How does a small helical protein get a grip on a surface made largely of loops? At the site in question, an exposed tryptophan and a few aliphatic side chains lay among amides, arginines and bare backbone. A binder had to cover the greasy parts while compensating any polar group that it took away from water.

The target was an archaeal thioredoxin, a thiol reductase, with this sequence: MTVRLTDFYADWCGPCKTQDPILEELEADYEDVEFAKVDVDEEQEVANEYQVRSLPTLVIENDDGIVERFVGVTQRGDLEDALSDAGV

We began with a minibinder of 94 residues: SLRRRVRELVREVMRNPERYSEEEALEIFRRFFREIGADVDSEIKQKALRFIVFVVRNPSKYRSEEELIEFDMEQIENFLEDKPELLEELRRGR

Computed backbone of the complex, before any changes:
């Protein structure tokens, strides 16, 4: 099962900066998860495909599709629960 | 009130996606926010405003209009963080 966590962000998004260290710590502990970042100013079409409407938005998906979507600063515990649901 | 005026602007563009192109909607938002004294000219503010307009023009079918407007108002509050007087006026809801 391939699991990806995608962080949709922008340079003008203050809360995105709060989210960054949380994701950095999480990434260090989850070597089997692909951590991706999408700059919505550079990749509007990707943000549209994922129906991103607010920032930050975190999407956790596996081979079966989107498992969970979080809007706003999301704490490690909620992210870990969703990764577990995705098969990690 | 400022909050009512901003909500009316958001609702007008949200309800009329075929009436306004992306660039036309952006100009409407730029003009409104410039008139009330917000910074709409810096590169960061231009990018933020374009994203707000993008979101307003692409409403989710799974949420009520009122829920969507509240999300949009929250992003507009973030947009006005550099102008605390405007932010306070927006938050009063008057």
């Amino acid at each position: 099962m391939t699991v990806r966590l995608t962080d949709f962000y922008a340079d003008w998004c203050g809360p995105c900066k709060t989210q960054d260290p949380i994701l950095e710590e999480l990434e260090a502990d989850y070597e089997d998860v692909e951590f991706a970042k999408v700059d919505v100013d550079e990749e509007q079409e990707v943000a549209n495909e994922y129906q991103v409407r607010s920032l930050p938005t975190l999407v956790i998906e596996n081979d079966d599709g989107i498992v969970e979507r979080f809007v706003g600063v999301t704490q490690r515990g909620d992210l870990e629960d969703a990764l577990s649901d995705a098969g990690v | 009130s400022l909050r009512r005026r901003v909500r009316e602007l958001v609702r007008e563009v949200m309800r009329n996606p075929e009436r306004y192109s992306e660039e036309e909607a952006l100009e409407i938002f730029r003009r409104f926010f410039r008139e009330i004294g917000a910074d709409v000219d810096s590169e960061i503010k231009q990018k933020a405003l374009r994203f707000i307009v993008f979101v307003v023009r692409n409403p989710s079918k799974y949420r009520s209009e009122e829920e969507l407007i509240e999300f949009d108002m929250e992003q507009i509050e973030n947009f006005l963080e550099d102008k605390p007087e405007l932010l306070e006026e927006l938050r009063r809801g008057r």

Nothing was measured in a lab; every structure and every effect on binding came from computational prediction. Each mutant was made from, and compared with, the best design up to that point, which I'll call the parent. The first parent, our starting design, could not be placed on the target with confidence.

## Ala48Trp

With Ala48Trp, in the binder's third helix, predicted binding came out weaker than for the parent. A methyl group became a bulky indole, which may have been hard to accommodate. Neither version had a reliable pose, though, so I can't point to a clash.

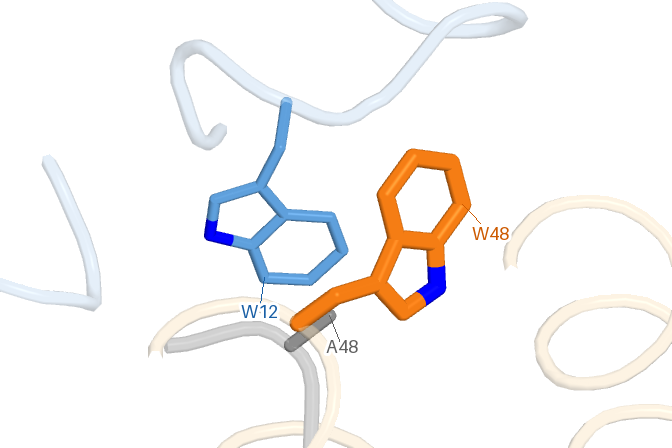
Ala48Trp beside target Trp12, with the old side chain in gray, the new one in orange and the target in blue. Only one of the repeated predictions is pictured each time, with dashes for its possible hydrogen bonds; the discussion ignores those that don't recur across predictions.

## Ile44Trp

It seemed that Ile44Trp, when placed in the parent, was unfavorable to predicted binding. One turn earlier on the same helix, a branched aliphatic side chain gave way to a broad, flat ring. Size or shape may have mattered, but the docking was too uncertain to tell.

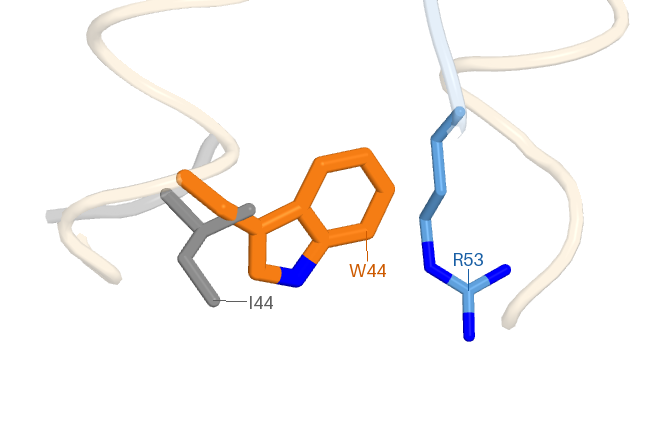
Ile44Trp and target Arg53, with the old binder laid onto the new pose.

## Ser60Glu

Swapping in Ser60Glu left us with a weaker predicted binder. The substitution put a longer, negatively charged side chain in place of a small hydroxyl one, in the loop between the third and fourth helices. There were no trustworthy contacts to explain the loss.

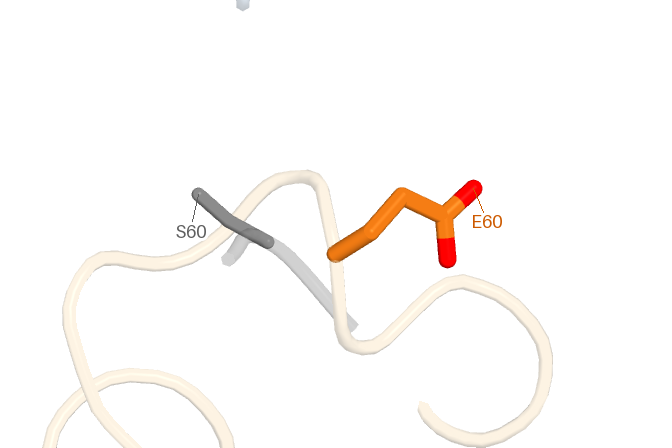
Ser60Glu, with the old binder laid onto the new pose and no target residue near enough to draw.

## Phe54Val

The effect of Phe54Val on affinity: none expected. Trading an aromatic ring for a small branched side chain on the third helix left the pose unresolved. I take that to suggest that the ring offered little that valine could not.

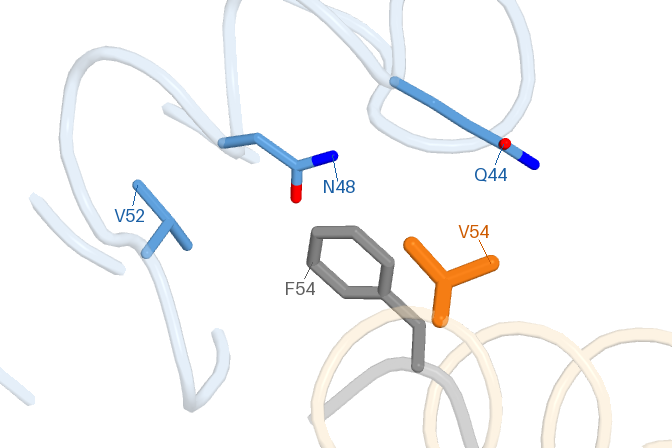
Phe54Val with target Gln44, Asn48 and Val52.

## Phe51Asp + Gln75Ile

Benchmarked against the parent, Phe51Asp + Gln75Ile ranked lower for predicted binding. The third helix exchanged a hydrophobic ring for a carboxylate, while the fourth exchanged a hydrogen-bonding amide for a hydrocarbon. With both changed at once and no dependable pose, the blame could not be assigned to either.

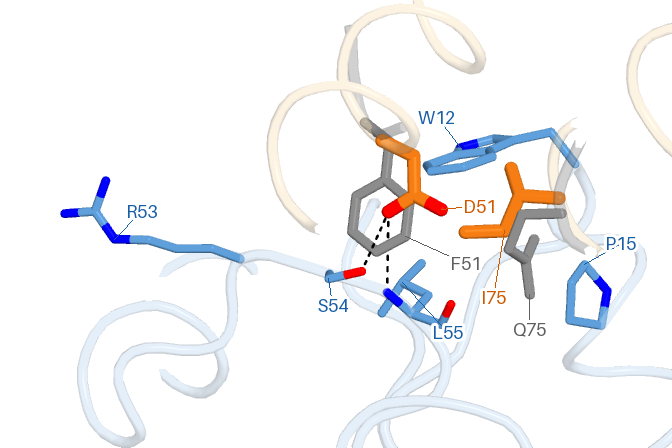
Phe51Asp + Gln75Ile with target Trp12, Pro15, Arg53, Ser54 and Leu55, the old binder laid onto the new pose.

## Phe51Val + Val55Leu

With Phe51Val + Val55Leu, computed binding came out weaker than the parent's. Both third-helix positions stayed hydrophobic, one shrinking as the other grew. Perhaps greasiness alone was not enough and shape mattered too, although the placement was again uncertain and the substitutions were not separated.

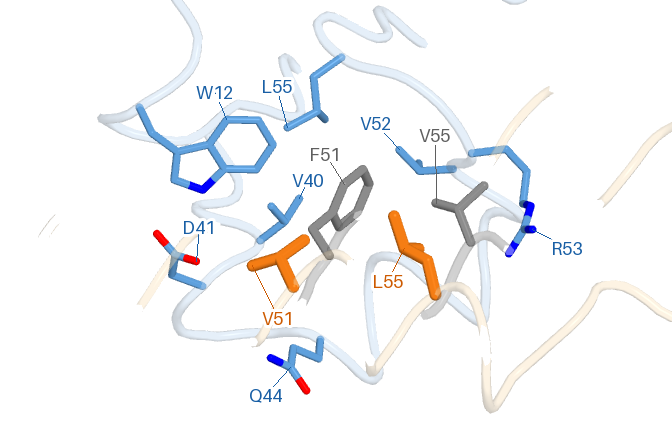
Phe51Val + Val55Leu among target Trp12, Val40, Asp41, Gln44, Val52, Arg53 and Leu55.

## Val55Glu

Placed in the parent, Val55Glu appeared unfavorable to modelled binding. A carboxylate is costly to strip of water, so it would be a poor replacement if this third-helix valine needed to be buried. That remained an inference, since neither version docked convincingly.

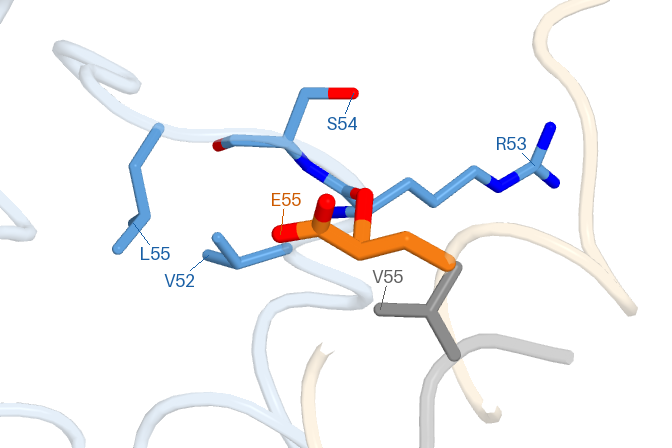
Val55Glu with target Val52, Arg53, Ser54 and Leu55.

## Phe54Gln

With Phe54Gln swapped in, the mutant was predicted to bind much like the parent. It did have an interpretable pose, in which the new glutamine lay against Gln44, on a target helix, and hydrogen-bonded to it. Pairing two amides was chemically reasonable but brought no clear gain, so the starting design remained the parent.

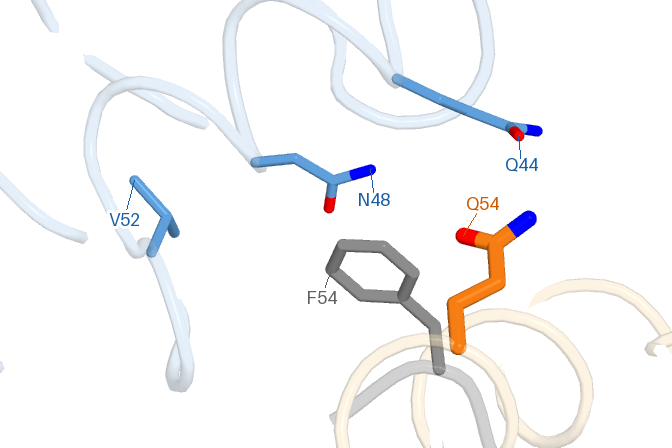
Phe54Gln with target Gln44, Asn48 and Val52.

## Phe54Arg

The predicted effect of Phe54Arg on affinity was beneficial. Where the parent had no settled pose, the arginine rested against target Gln44 and formed a hydrogen bond with it. Notice that glutamine had done the same without helping, so that bond was unlikely to be the whole story. Arginine's longer reach or positive charge may have made the difference. This mutant became the parent.

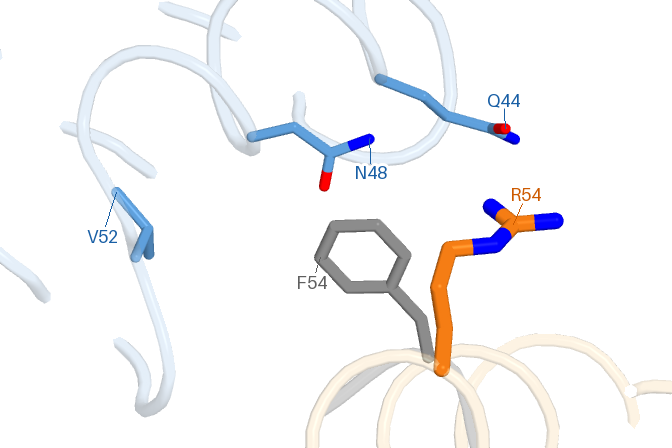
Phe54Arg with target Gln44, Asn48 and Val52.

## Phe71Leu

Set against that parent, Phe71Leu ranked higher for predicted binding. On the binder's fourth helix, the phenylalanine had only grazed target Ser54, whereas leucine nestled against target Arg53 and Val71. The smaller, more adaptable side chain probably fitted better beside the valine and the arginine's hydrocarbon stem. The gain came even though binder Arg63 now approached target Arg69, a potentially repulsive pairing. The leucine was carried forward.

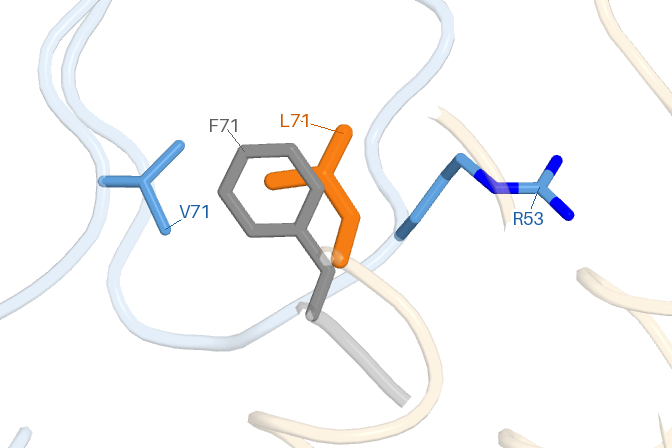
Phe71Leu with target Arg53 and Val71.

## Leu68Trp

With Leu68Trp, predicted binding came out far weaker than for the parent. Both side chains, on the fourth helix, leaned on target Arg53, and binder Arg63 moved away from target Arg69, which by itself should have done no harm. So the contacts did not explain a loss this large. The indole may simply have been too bulky for a good fit.

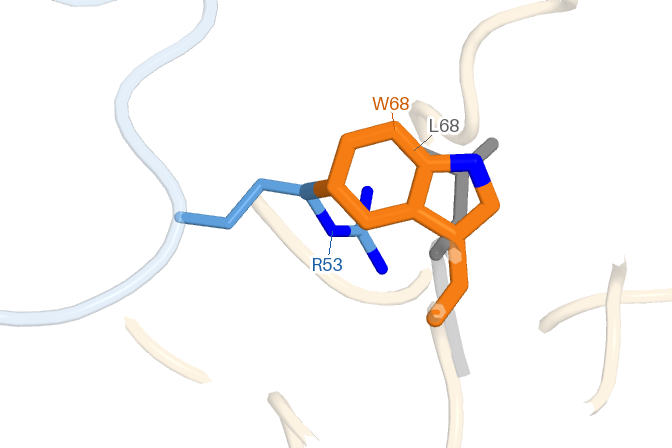
Leu68Trp beside target Arg53.

## Glu74Leu

It seemed that Glu74Leu, in the parent, was favorable to predicted binding. Before and after, this fourth-helix position only brushed target Ser54 and Val71. The new contacts were elsewhere: binder Arg63 hydrogen-bonded to the backbone of target Gln51, and binder Asn78 to that of target Leu55. Removing a charge at the rim may have let the binder settle more snugly. The substitution was kept.

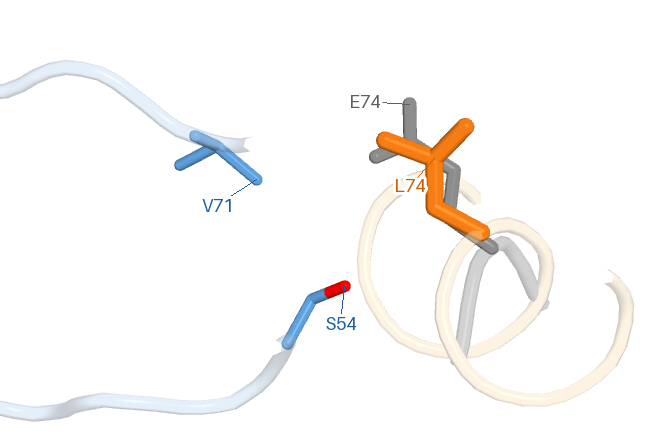
Glu74Leu with target Ser54 and Val71.

## Asn58Glu + Tyr62Glu

Swapping in Asn58Glu + Tyr62Glu gave a stronger predicted binder. Both sat in the loop after the third helix. Binder position 58 kept its backbone hydrogen bond to target Arg53 and gained packing against target Asn48, while position 62 stayed against target Gln51. Added negative charge may have suited a surface bearing arginines, though neither glutamate formed a salt bridge. The pair went forward together, and I can't credit either alone.

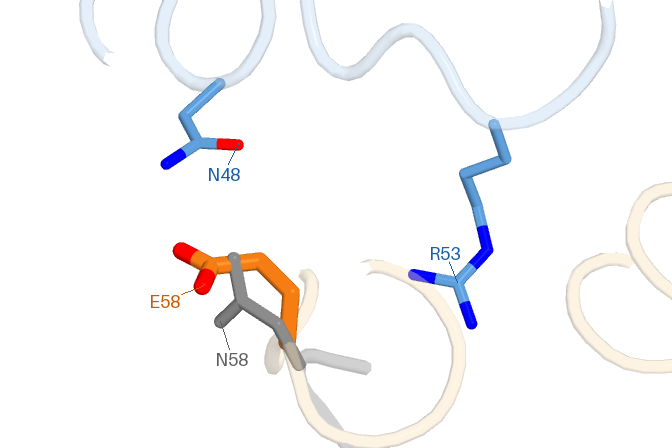
Asn58Glu with target Asn48 and Arg53.

## Arg54Val

The expected effect of Arg54Val on affinity was detrimental. In this parent, the arginine still packed against target Gln44, although without its earlier hydrogen bond, and valine scarcely reached that residue. Recall that valine had been no better than phenylalanine here. Both results fitted a preference for a long, positively charged side chain, and arginine stayed.

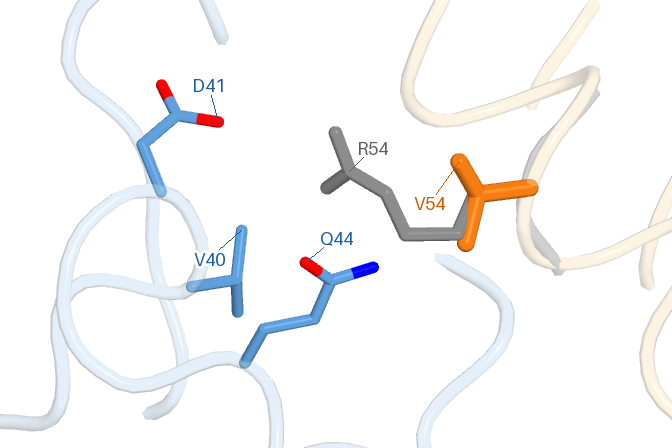
Arg54Val with target Val40, Asp41 and Gln44.

## Gln75Asn

Compared with the parent, Gln75Asn ranked lower for computed binding. The fourth-helix glutamine had packed against target Ser54 and hydrogen-bonded both to it and to the backbone of target Leu55. Asparagine kept all of that and added a bond to the backbone of target Arg53.

So why the loss? Look at the rest of the interface. Binder Lys47 left target Trp12 for a salt bridge with target Asp11 and contact with target Asp41, and binder Leu71 picked up target Ser54. Meanwhile, binder Ser60 lost its hydrogen bond to target Gln51, and binder Glu81 came off target Pro15. My reading is that satisfying the shorter amide shifted the binder at a net cost. Glutamine was retained.

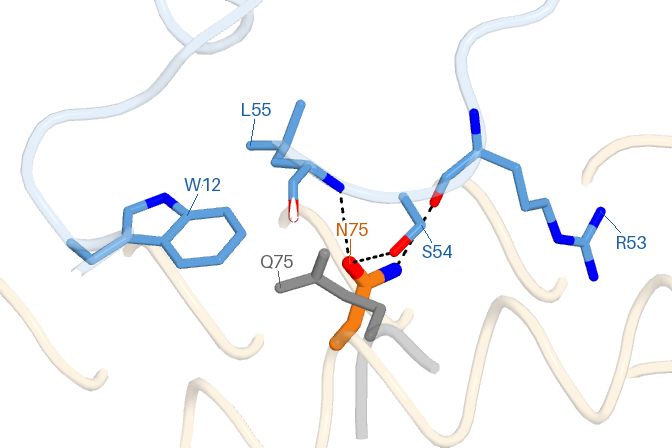
Gln75Asn with target Trp12, Arg53, Ser54 and Leu55.

## Ala48Phe

With Ala48Phe, modelled binding came out far weaker than the parent's. Alanine and phenylalanine both touched target Trp12, but with the ring in place, binder Lys47 lost that tryptophan, binder Ser60 lost its bond to target Gln51, and binder Leu71 parted from target Val71. The ring probably acted as a wedge, which would also fit the earlier loss with tryptophan at this position. Alanine stayed.

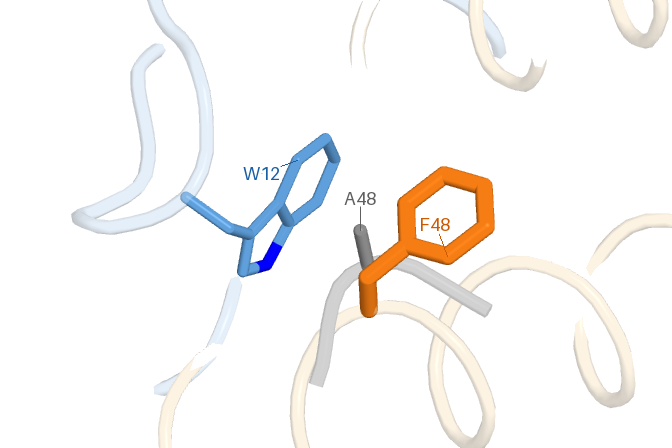
Ala48Phe beside target Trp12.

## Asn78Asp

Placed in the parent, Asn78Asp seemed inconsequential for predicted binding. This fourth-helix position stayed against target Pro15 but gave up its hydrogen bond to the backbone of target Leu55, plausibly because aspartate lacks the amide's donor group. Binder Glu81 also slipped off target Pro15. Those lost contacts were apparently dispensable or compensated, and the parent was left unchanged.

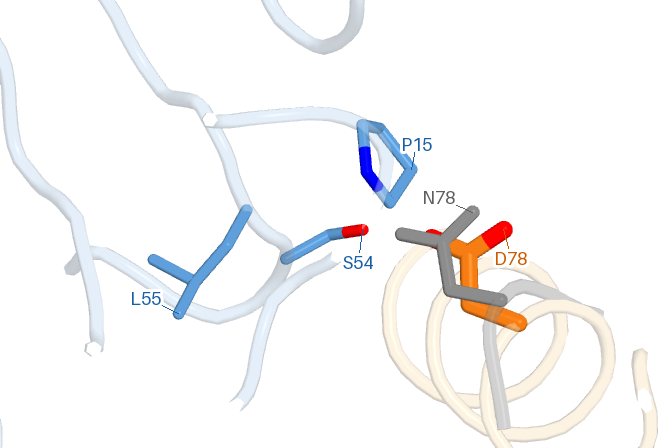
Asn78Asp with target Pro15, Ser54 and Leu55.

## What the predictions favored

The best design overall carried Phe54Arg + Asn58Glu + Tyr62Glu + Phe71Leu + Glu74Leu. It ranked far above the start for predicted binding, and its interface was modelled with confidence.

Here is its sequence: SLRRRVRELVREVMRNPERYSEEEALEIFRRFFREIGADVDSEIKQKALRFIVRVVREPSKERSEEELIELDMLQIENFLEDKPELLEELRRGR

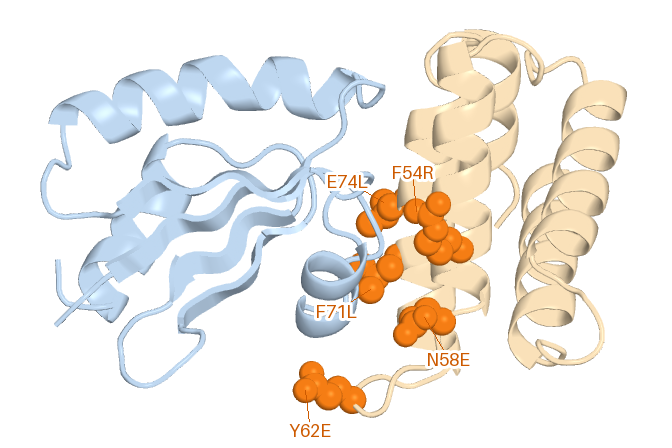
The whole final complex, with the target in pale blue, the binder in pale orange and the side chains that differ from the start as orange spheres.

So what did this target want? First, the predictions favored a close-fitting cover for target Trp12, supplied by binder Ile44, Lys47, Ala48 and Phe51, with position 48 kept small. The ring of Phe51 also reached target Val40, Arg53 and Leu55. Both mutants that replaced it fared worse, though each carried a second substitution.

Second, they favored moderate aliphatic side chains around target Arg53, namely binder Val55, Leu68 and Leu71. Binder Asp72 answered that arginine's charge with a salt bridge, whose contribution was never tested. Nearby, leucine was preferred to glutamate at binder position 74, and glutamine to asparagine at 75, where the amide engaged target Ser54 and the backbone of target Leu55.

Third, along the polar edge, they favored arginine at binder position 54, facing target Gln44, and the glutamates at 58 and 62 as a pair, facing target Asn48 and Gln51. Binder position 78 accepted either asparagine or aspartate.

As for what to avoid, the predictions went against glutamate at binder positions 55 and 60, tryptophan at 44 and 48, and most strongly phenylalanine at 48 and tryptophan at 68. Around the target's own large side chains, Trp12 and Arg53, they favored a snug fit over added bulk.